# Side-chain recognition between a nanobody and a SUI1 domain protein

The target was a bacterial SUI1 domain-containing protein, and the sequence used may represent only one domain of it. The modelled binding site combined a helical surface and its adjoining loops with a long loop near the N-terminus.

Target sequence: MSDRPVYSTDPDWGKPGTPRQPEPVRLCFARGAKGSGVTRMERLVMHPTHKDRMLSALKKHLGCGGTLKDGSFEFQGDHRDKLEKYLLGQGYKVRRVGG

The binder was a nanobody of 122 residues, with three recognition loops, CDR1, CDR2 and CDR3, carried on a supporting framework.

Starting binder sequence: QVQLQESGGGLVQPGGSLRLSCAASGFNLSDYLMYWVRQAPEKGLEWVSTIIQIIDVIYYKDSVKGRFTVSRDNAKNTLYLQMNSLKPEDAAQYYCARLGVSRDSTERLLYRGQGTQVTVSS

Backbone model:
Amino acid sequence: MSDRPVYSTDPDWGKPGTPRQPEPVRLCFARGAKGSGVTRMERLVMHPTHKDRMLSALKKHLGCGGTLKDGSFEFQGDHRDKLEKYLLGQGYKVRRVGG
Amino acid sequence: QVQLQESGGGLVQPGGSLRLSCAASGFNLSDYLMYWVRQAPEKGLEWVSTIIQIIDVIYYKDSVKGRFTVSRDNAKNTLYLQMNSLKPEDAAQYYCARLGVSRDSTERLLYRGQGTQVTVSS
């Protein structure tokens, strides 16, 4: 069952805490040997300390290893579906690339 | 089914306190941006607070900073708004709201419950 509202509104007010993104967050999956691979999450605009917190939370949510390098996230396995849903729920636009 | 149910409103005197609750079902609070918003009679919807649970960050409208505090109980999937030092200007219908998800739209939708009324009178 979906995100259908009890009440629905499209407010046009400024909302602090929703980061402005010049471009969509990029998700790609790089396949490795033996059915392995990594999901990369790139171009998320966020203060570095918040990225560290997000990395920790996402590793727990996805149940996998992950790292943060040069502002980009990398997670073991293919998590594009879960990450896209999460990012959309956080107000980001998402583009899948390289897939 | 996504549902939000606000409660805890009531009548208080200026300077009084209330604690609002927002019980969520059909989704986990930590997976979405959550908001507290309010609407006074004959006024538009006014933003009160943004809650980014995964990074443990909460933003408040300047006029409520220091008086309002958001907290949560993940086991109950419930968000709280503790309102202290209430002023007549805080009187409104209060809603918690969840950001809607759309892959194919630039529109932002908010899901909210029916709200709970806060009345401040001397």
């Amino acid at each position: 069952m979906s995100d259908r509202p009890v009440y629905s509104t499209d407010p046009d007010w400024g909302k602090p805490g929703t980061p402005r993104q010049p471009e969509p967050v990029r998700l790609c999956f790089a396949r490795g040997a033996k059915g392995s691979g990594v999901t990369r999450m790139e171009r998320l605009v966020m203060h570095p300390t918040h990225k560290d917190r997000m990395l920790s939370a996402l590793k727990k949510h996805l149940g996998c290893g992950g790292t943060l390098k040069d502002g980009s996230f990398e997670f073991q396995g293919d998590h594009r579906d879960k990450l896209e849903k999460y990012l959309l729920g956080q107000g980001y636009k998402v583009r899948r690339v390289g897939g | 089914q996504v549902q939000l149910q606000e409660s805890g409103g009531g009548l208080v005197q200026p300077g009084g306190s209330l604690r609002l609750s927002c019980a969520a079902s059909g989704f986990n609070l930590s997976d979405y941006l959550m908001y507290w918003v309010r609407q006074a009679p004959e006024k538009g919807l006014e933003w009160v607070s943004t809650i980014i649970q995964i990074i443990d960050v909460i933003y408040y409208k300047d006029s409520v900073k220091g008086r309002f505090t958001v907290s949560r109980d993940n086991a109950k999937n419930t968000l709280y708004l503790q309102m202290n030092s209430l002023k007549p200007e805080d009187a409104a219908q209060y809603y918690c709201a969840r950001l809607g998800v759309s892959r194919d739209s630039t529109e932002r939708l908010l899901y909210r419950g029916q709200g709970t009324q806060v009345t401040v009178s001397s």

Residues are numbered sequentially along each chain, not by an antibody convention. All structures and binding effects described here were computed, and none was measured. Each trial altered the best design so far, called the baseline, and was compared with it.

## CDR2 and the middle of CDR3

Trial 1 made the substitution T50W in CDR2, where the threonine had formed a hydrogen bond to the backbone of target P16. The predicted effect was weaker binding, and the starting design remained the baseline. The tryptophan lay against target P16, G17 and T18 without that bond. Elsewhere, binder R108 reached target G91, while binder I54 left target A57. The broader contact probably did not repay the loss of a small, well-placed hydroxyl group.

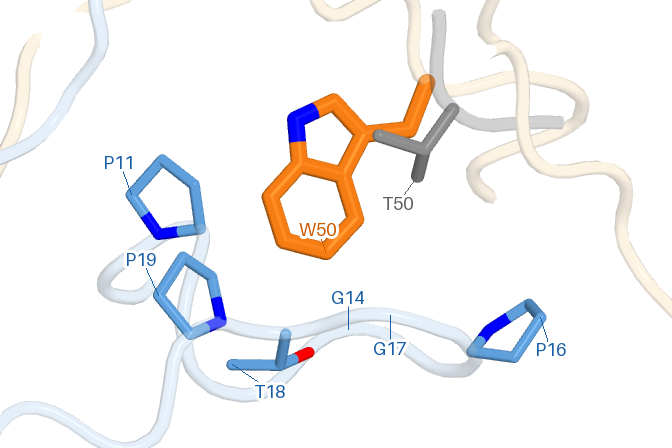
T50W beside target P16, G17 and T18, with the old side chain in gray, the new one in orange and target residues in blue. Throughout, dashed lines are the polar contacts of just the one model drawn; a bond that most other predictions lack is treated as absent in the text.

Trial 2 altered the binder by I54F, replacing a CDR2 isoleucine that had rested on target A57, L58 and Y86. The modelled grip tightened, and I54F was carried forward. The phenylalanine met a different patch, made of target M46, R53, M54 and Q90. Binder S105 gained contact with target K93, while binder I55, V57 and R103 lost target M54, H50 and L88, respectively. The flat ring may have fitted among the flexible methionines better than the branched isoleucine fitted its own patch, so the gain need not have come from size.

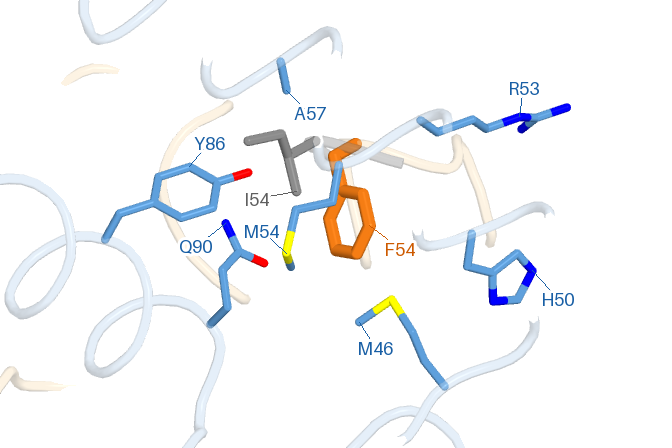
I54F among target M46, R53, M54, A57, Y86 and Q90.

Trial 3 introduced T106G in CDR3, where the threonine had no persistent contact with the target. Under this variant, interaction was predicted to be favored, and it became the baseline. The glycine only grazed target K93, but its neighbors rearranged: binder L99 met target G91, and binder V101 met both G91 and K93. Binder V37, S105 and Y111 lost their contacts with target W13, K93 and P5, respectively. Glycine permits backbone angles that threonine resists, so the benefit plausibly came from letting CDR3 settle differently.

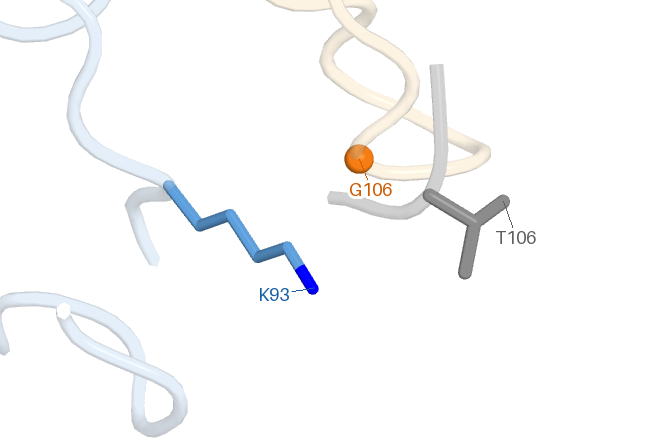
T106G near target K93, with the old binder superimposed on the new pose.

## CDR1 between helix and loop

Trial 4 made the substitution Y35E. This CDR1 tyrosine had leaned on target W13 and formed a hydrogen bond with target T18. The change was predicted to disfavor complex formation strongly and was set aside. The glutamate formed a salt bridge with target K15, but the pose shifted. New contacts appeared at the binder's N-terminus and L45, while binder T50 lost its bond to target P16, and binder D31 and I52 left target Y86 and G17. An ion pair was apparently a poor replacement for a residue offering both an aromatic surface and a hydroxyl group.

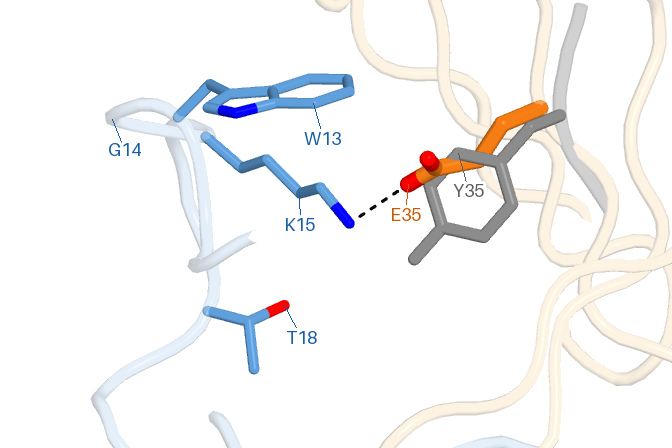
Y35E beside target W13, G14, K15 and T18.

Trial 5 combined L33D with Y35W. Binder L33 had shared a backbone hydrogen bond with target G89 and rested against target Q90, while binder Y35 had engaged target W13 and T18. In the predictions, the variant seemed to bind far less strongly than the baseline, which was retained. No reliable pose emerged, so new contacts could not be assigned. A charge in place of leucine or an oversized ring in place of tyrosine could each have been disruptive, and the trial did not separate them.

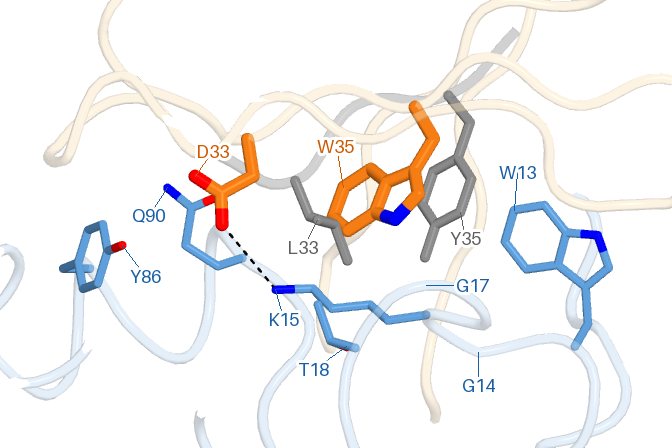
L33D and Y35W with target W13, T18, Y86 and Q90.

## CDR3 along the target's N-terminus

Trial 6 paired L109Y with Y111K. Binder L109 had touched target V6 and S8, and binder Y111 had touched target R4 and V6. Predicted binding went up, and both substitutions entered the baseline. The new tyrosine brushed target P5, V6 and Y7, while the lysine lay against target D3, forming a salt bridge and a hydrogen bond to its backbone. Binder E107 and R108 gave up hydrogen bonds to target S8 and T9. Charge pairing with D3 was a plausible source of the gain, although neither substitution was tested alone.

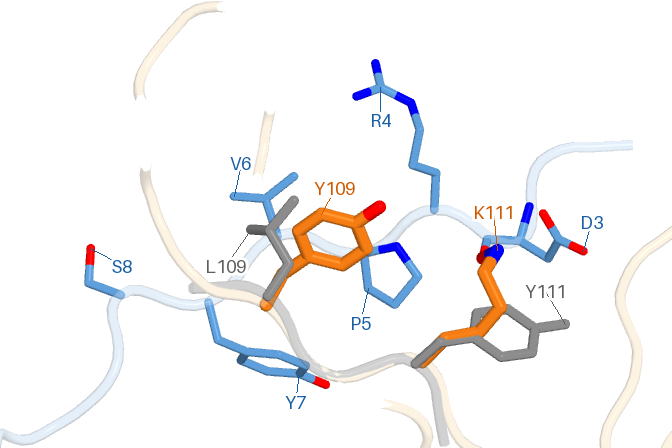
L109Y and Y111K along target residues D3 to S8.

Trial 7 made the substitution Y109F, removing the hydroxyl from the ring that had lightly touched target P5, V6 and Y7. The computed effect was binding neither stronger nor weaker, so the tyrosine stayed. The phenylalanine rested on target Y7, and the unchanged outcome suggested that the hydroxyl had contributed little.

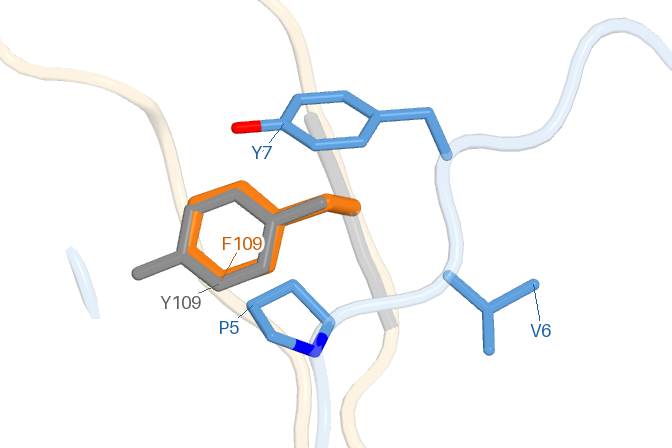
Y109F beside target P5, V6 and Y7.

Trial 8 altered the same lightly engaged binder tyrosine by Y109I. The modelled grip was kept about as it was, and the baseline did not change. The isoleucine also met target Y7, and binder L110 gained contact with target S8. With an aliphatic side chain serving about as well as either ring, position 109 appeared not to need aromatic character.

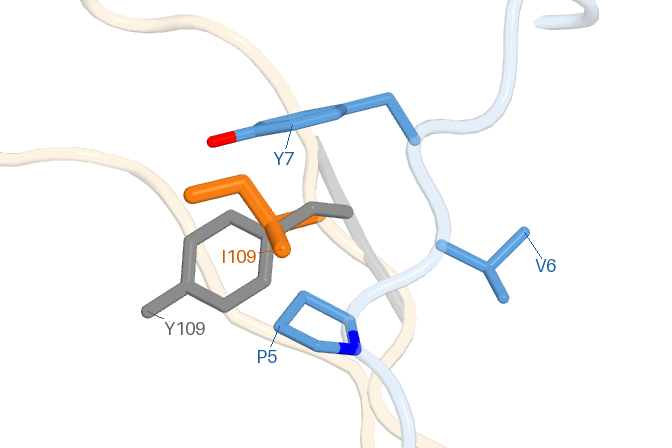
Y109I beside target P5, V6 and Y7.

## CDR1 and CDR2 around the helical surface

Trial 9 introduced D56E in CDR2, where the aspartate had formed a salt bridge with target R53. Under this variant, interaction was expected to be essentially unaffected, and the aspartate was kept. The glutamate formed the same bridge. Flexible side chains on both sides probably absorbed the extra methylene group.

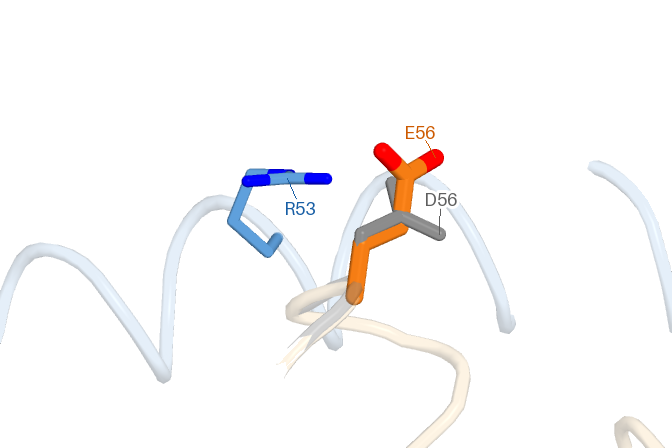
D56E opposite target R53.

Trial 10 made the substitution Y59H at a CDR2 tyrosine that had covered target P16 and G17 in the long loop. The predictions left complex formation about unchanged, and the baseline stood. The histidine retained contact with P16 but not G17. A smaller ring against the proline was apparently sufficient.

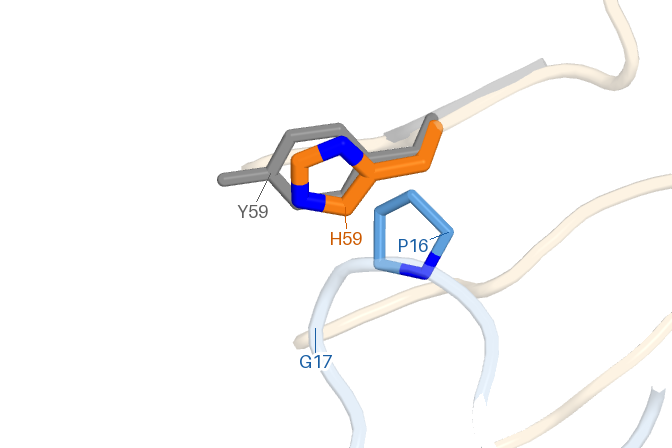
Y59H beside target P16 and G17.

Trial 11 introduced Y32T in CDR1, where the tyrosine had lain against target G89. This variant was predicted to bind far less strongly than the baseline and was not kept. The threonine still touched G89, so the contacts did not explain the loss. The ring may have covered the glycine more fully or supported the shape of CDR1, but both ideas remained conjecture.

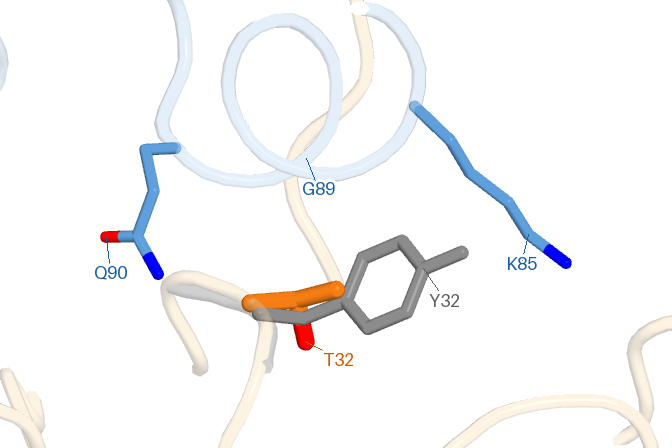
Y32T near target K85, G89 and Q90.

Trial 12 made the substitution I55S at a CDR2 isoleucine that had nestled against target H50 and R53. Predicted binding went down sharply, and the isoleucine stayed. The variant could not be placed on the target with confidence. A histidine ring and the hydrocarbon stem of an arginine both offer surface to a nonpolar partner, and serine was probably too small and polar to use it.

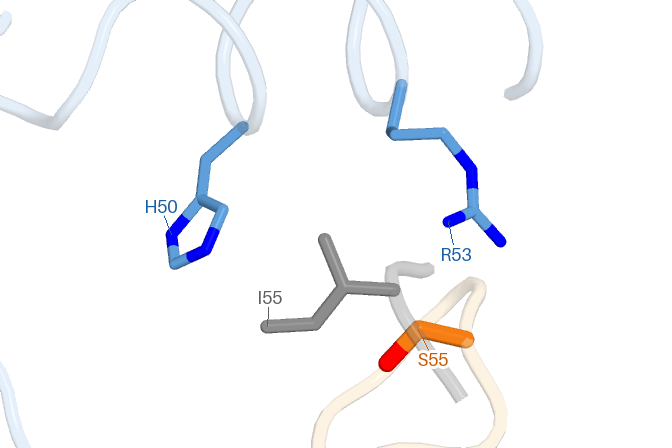
I55S near target H50 and R53, with the variant superimposed on the earlier design's pose.

Trial 13 combined L33A with F54L. Binder L33 had bonded to the backbone of target G89 and touched target Q90, while binder F54 had contacted target M46, H50, R53, M54 and Q90. The expected effect was much weaker binding, and neither substitution was kept. The alanine preserved the leucine's contacts and added a backbone hydrogen bond to Q90, but binder L54 lay against target H61 and Y86 in a shifted pose. Although binder I55 and V57 gained contacts, binder Y35, T50 and I52 lost their links to target T18, P16 and G17. Detachment from that loop may have caused the decline, which could not be assigned to either substitution alone.

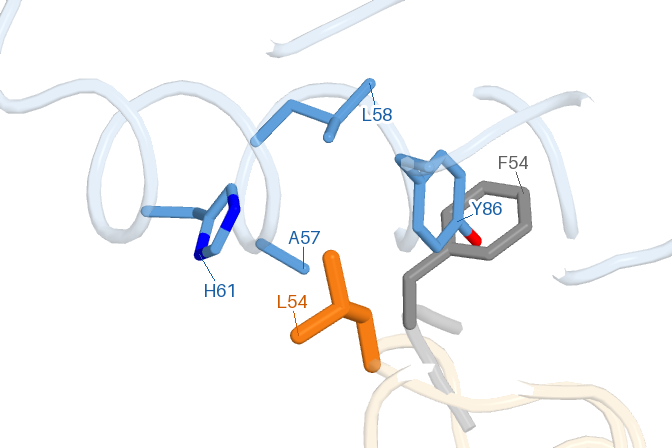
F54L with target A57, L58, H61 and Y86, with the old binder superimposed on the new pose.

Trial 14 paired F54D with G106D. The phenylalanine had occupied the patch around target M46 and M54, and the glycine had only skimmed target K93. The binder's predicted grip was greatly loosened, and the baseline was retained. No dependable pose was obtained. Burying a carboxylate beside methionines would be costly, and losing the glycine could have restricted CDR3, so either change or both may have been responsible.

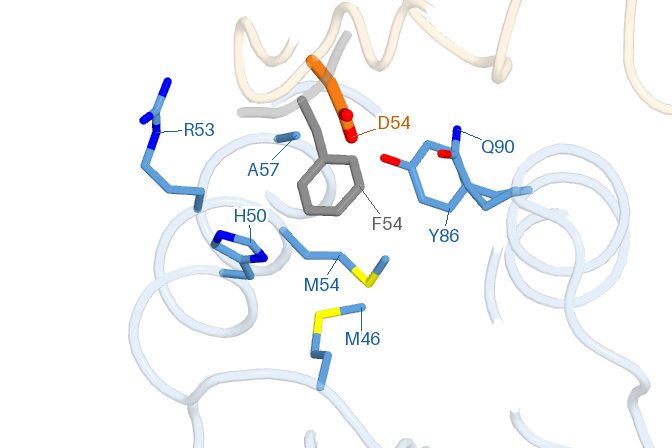
F54D near target M46, H50, R53 and M54, with the variant superimposed on the earlier design's pose.

## Along the CDR3 loop

Trial 15 introduced E107G at a CDR3 glutamate that had no lasting target contact in this baseline. Under the variant, the computed interaction was essentially unaffected, and the glutamate stayed. The glycine likewise found no steady partner, although binder T50 gained contact with target G17. Unlike position 106, this position seemed to gain nothing from extra backbone freedom.

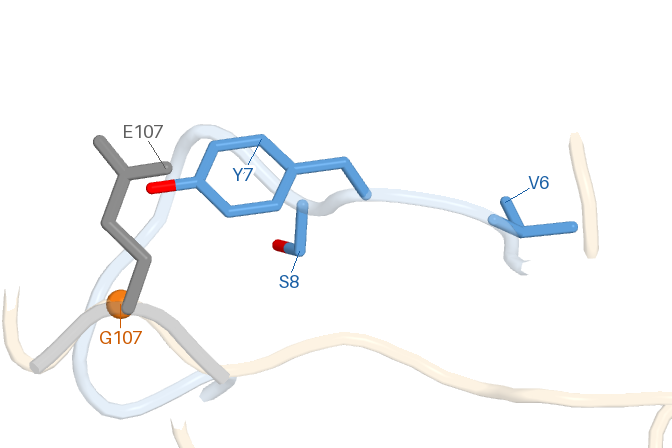
E107G near target V6, Y7 and S8.

Trial 16 made the substitution V101W. The valine had shared a backbone hydrogen bond with target L88 and sat against target L88, G91, Y92 and K93. The change was predicted to leave complex formation about the same and was not adopted. The tryptophan touched the same residues and also bonded to the L88 backbone. Binder T50 and R108 gained contacts with target G17 and G91, but binder F54 left target H50, and binder R103 lost its salt bridge with target E84. These gains and losses may have cancelled.

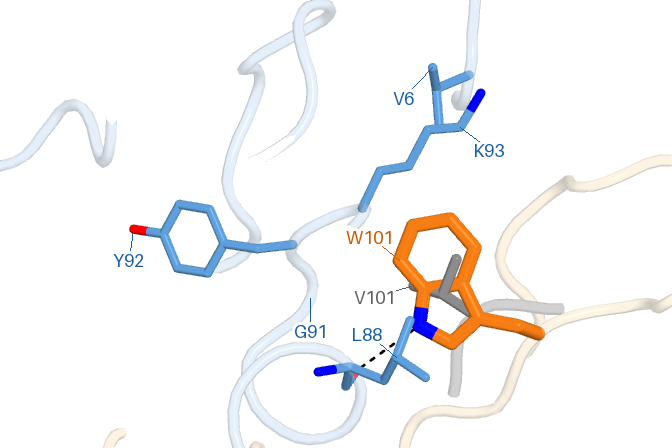
V101W against target L88, G91, Y92 and K93, with the old binder superimposed on the new pose.

## Target Y86 and the long loop

Trial 17 combined D31S with F54S. Binder D31, in CDR1, had touched target Y86 and made a backbone hydrogen bond to target Q90, while binder F54 had filled the patch around target M46 and M54. The modelled variant seemed to bind about as strongly as the baseline, which stayed in place. Binder S31 kept the bond to Q90, and binder S54 met Y86 and formed a hydrogen bond with it. Binder I55 and V57 regained target M54 and H50. A polar bond and closer packing by the neighbors may have compensated for the ring, which was dispensable at least alongside D31S.

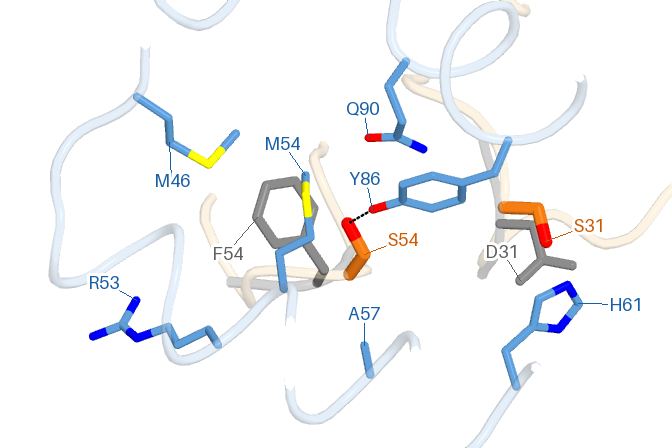
D31S and F54S with target M46, M54, Y86 and Q90.

Trial 18 paired Y35E with Y59R. In this baseline, binder Y35 had touched target G14 and bonded to target T18, while binder Y59 had covered target P16 and G17. Predicted binding went down, and the pair was set aside. In a shifted pose, the glutamate formed a hydrogen bond with target T9, and the arginine formed salt bridges with target D10 and D12. Binder W47 moved from target P16 to T9, D10 and P11, and binder T50 and I52 lost their hold on target P16 and G17. As in trial 4, new charge pairs apparently failed to replace the original fit against the loop.

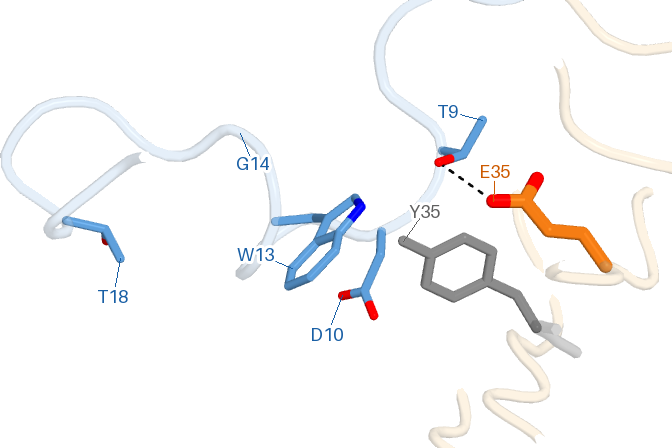
Y35E with target T9, D10, W13, G14 and T18.

## The assembled interface

The best design overall came from trial 6 and carried I54F, T106G, L109Y and Y111K. It was predicted to bind far better than the starting design, and its interface was modelled with confidence.

Final binder sequence: QVQLQESGGGLVQPGGSLRLSCAASGFNLSDYLMYWVRQAPEKGLEWVSTIIQFIDVIYYKDSVKGRFTVSRDNAKNTLYLQMNSLKPEDAAQYYCARLGVSRDSGERYLKRGQGTQVTVSS

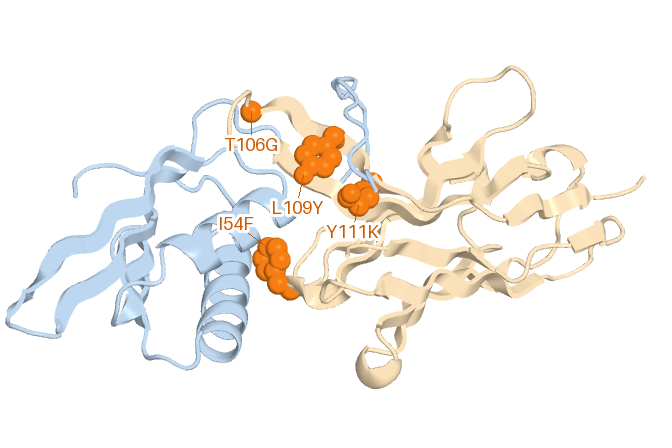
The whole final complex, with the target in pale blue, the binder in pale orange and the side chains that differ from the start as orange spheres.

The predictions favored a binder that held the target's helical surface and long loop together. On the helical side, they preferred tyrosine to threonine at binder position 32 and nonpolar isoleucine to serine at 55. Leucine was the safest choice at 33, although it was replaced only in paired substitutions. At 54, phenylalanine outranked isoleucine, and serine accompanied by D31S did about as well as phenylalanine. Against the long loop, the favored binder residues were Y35 and the small T50, hydrogen-bonded to target T18 and P16.

In CDR3, the predictions favored glycine at 106 and, as part of a pair, lysine at 111 opposite target D3. Either valine or tryptophan could supply the packing at binder position 101, and positions 56, 59, 107 and 109 tolerated the single substitutions tried. The changes to avoid were a bulky ring at 50, glutamate at 35, and small polar residues at 32 or 55. The pairs L33D with Y35W, L33A with F54L, and F54D with G106D were also strongly disfavored. Wherever the pose shifted and binder T50 and I52 lost target P16 and G17, predicted binding fell, even when new salt bridges formed.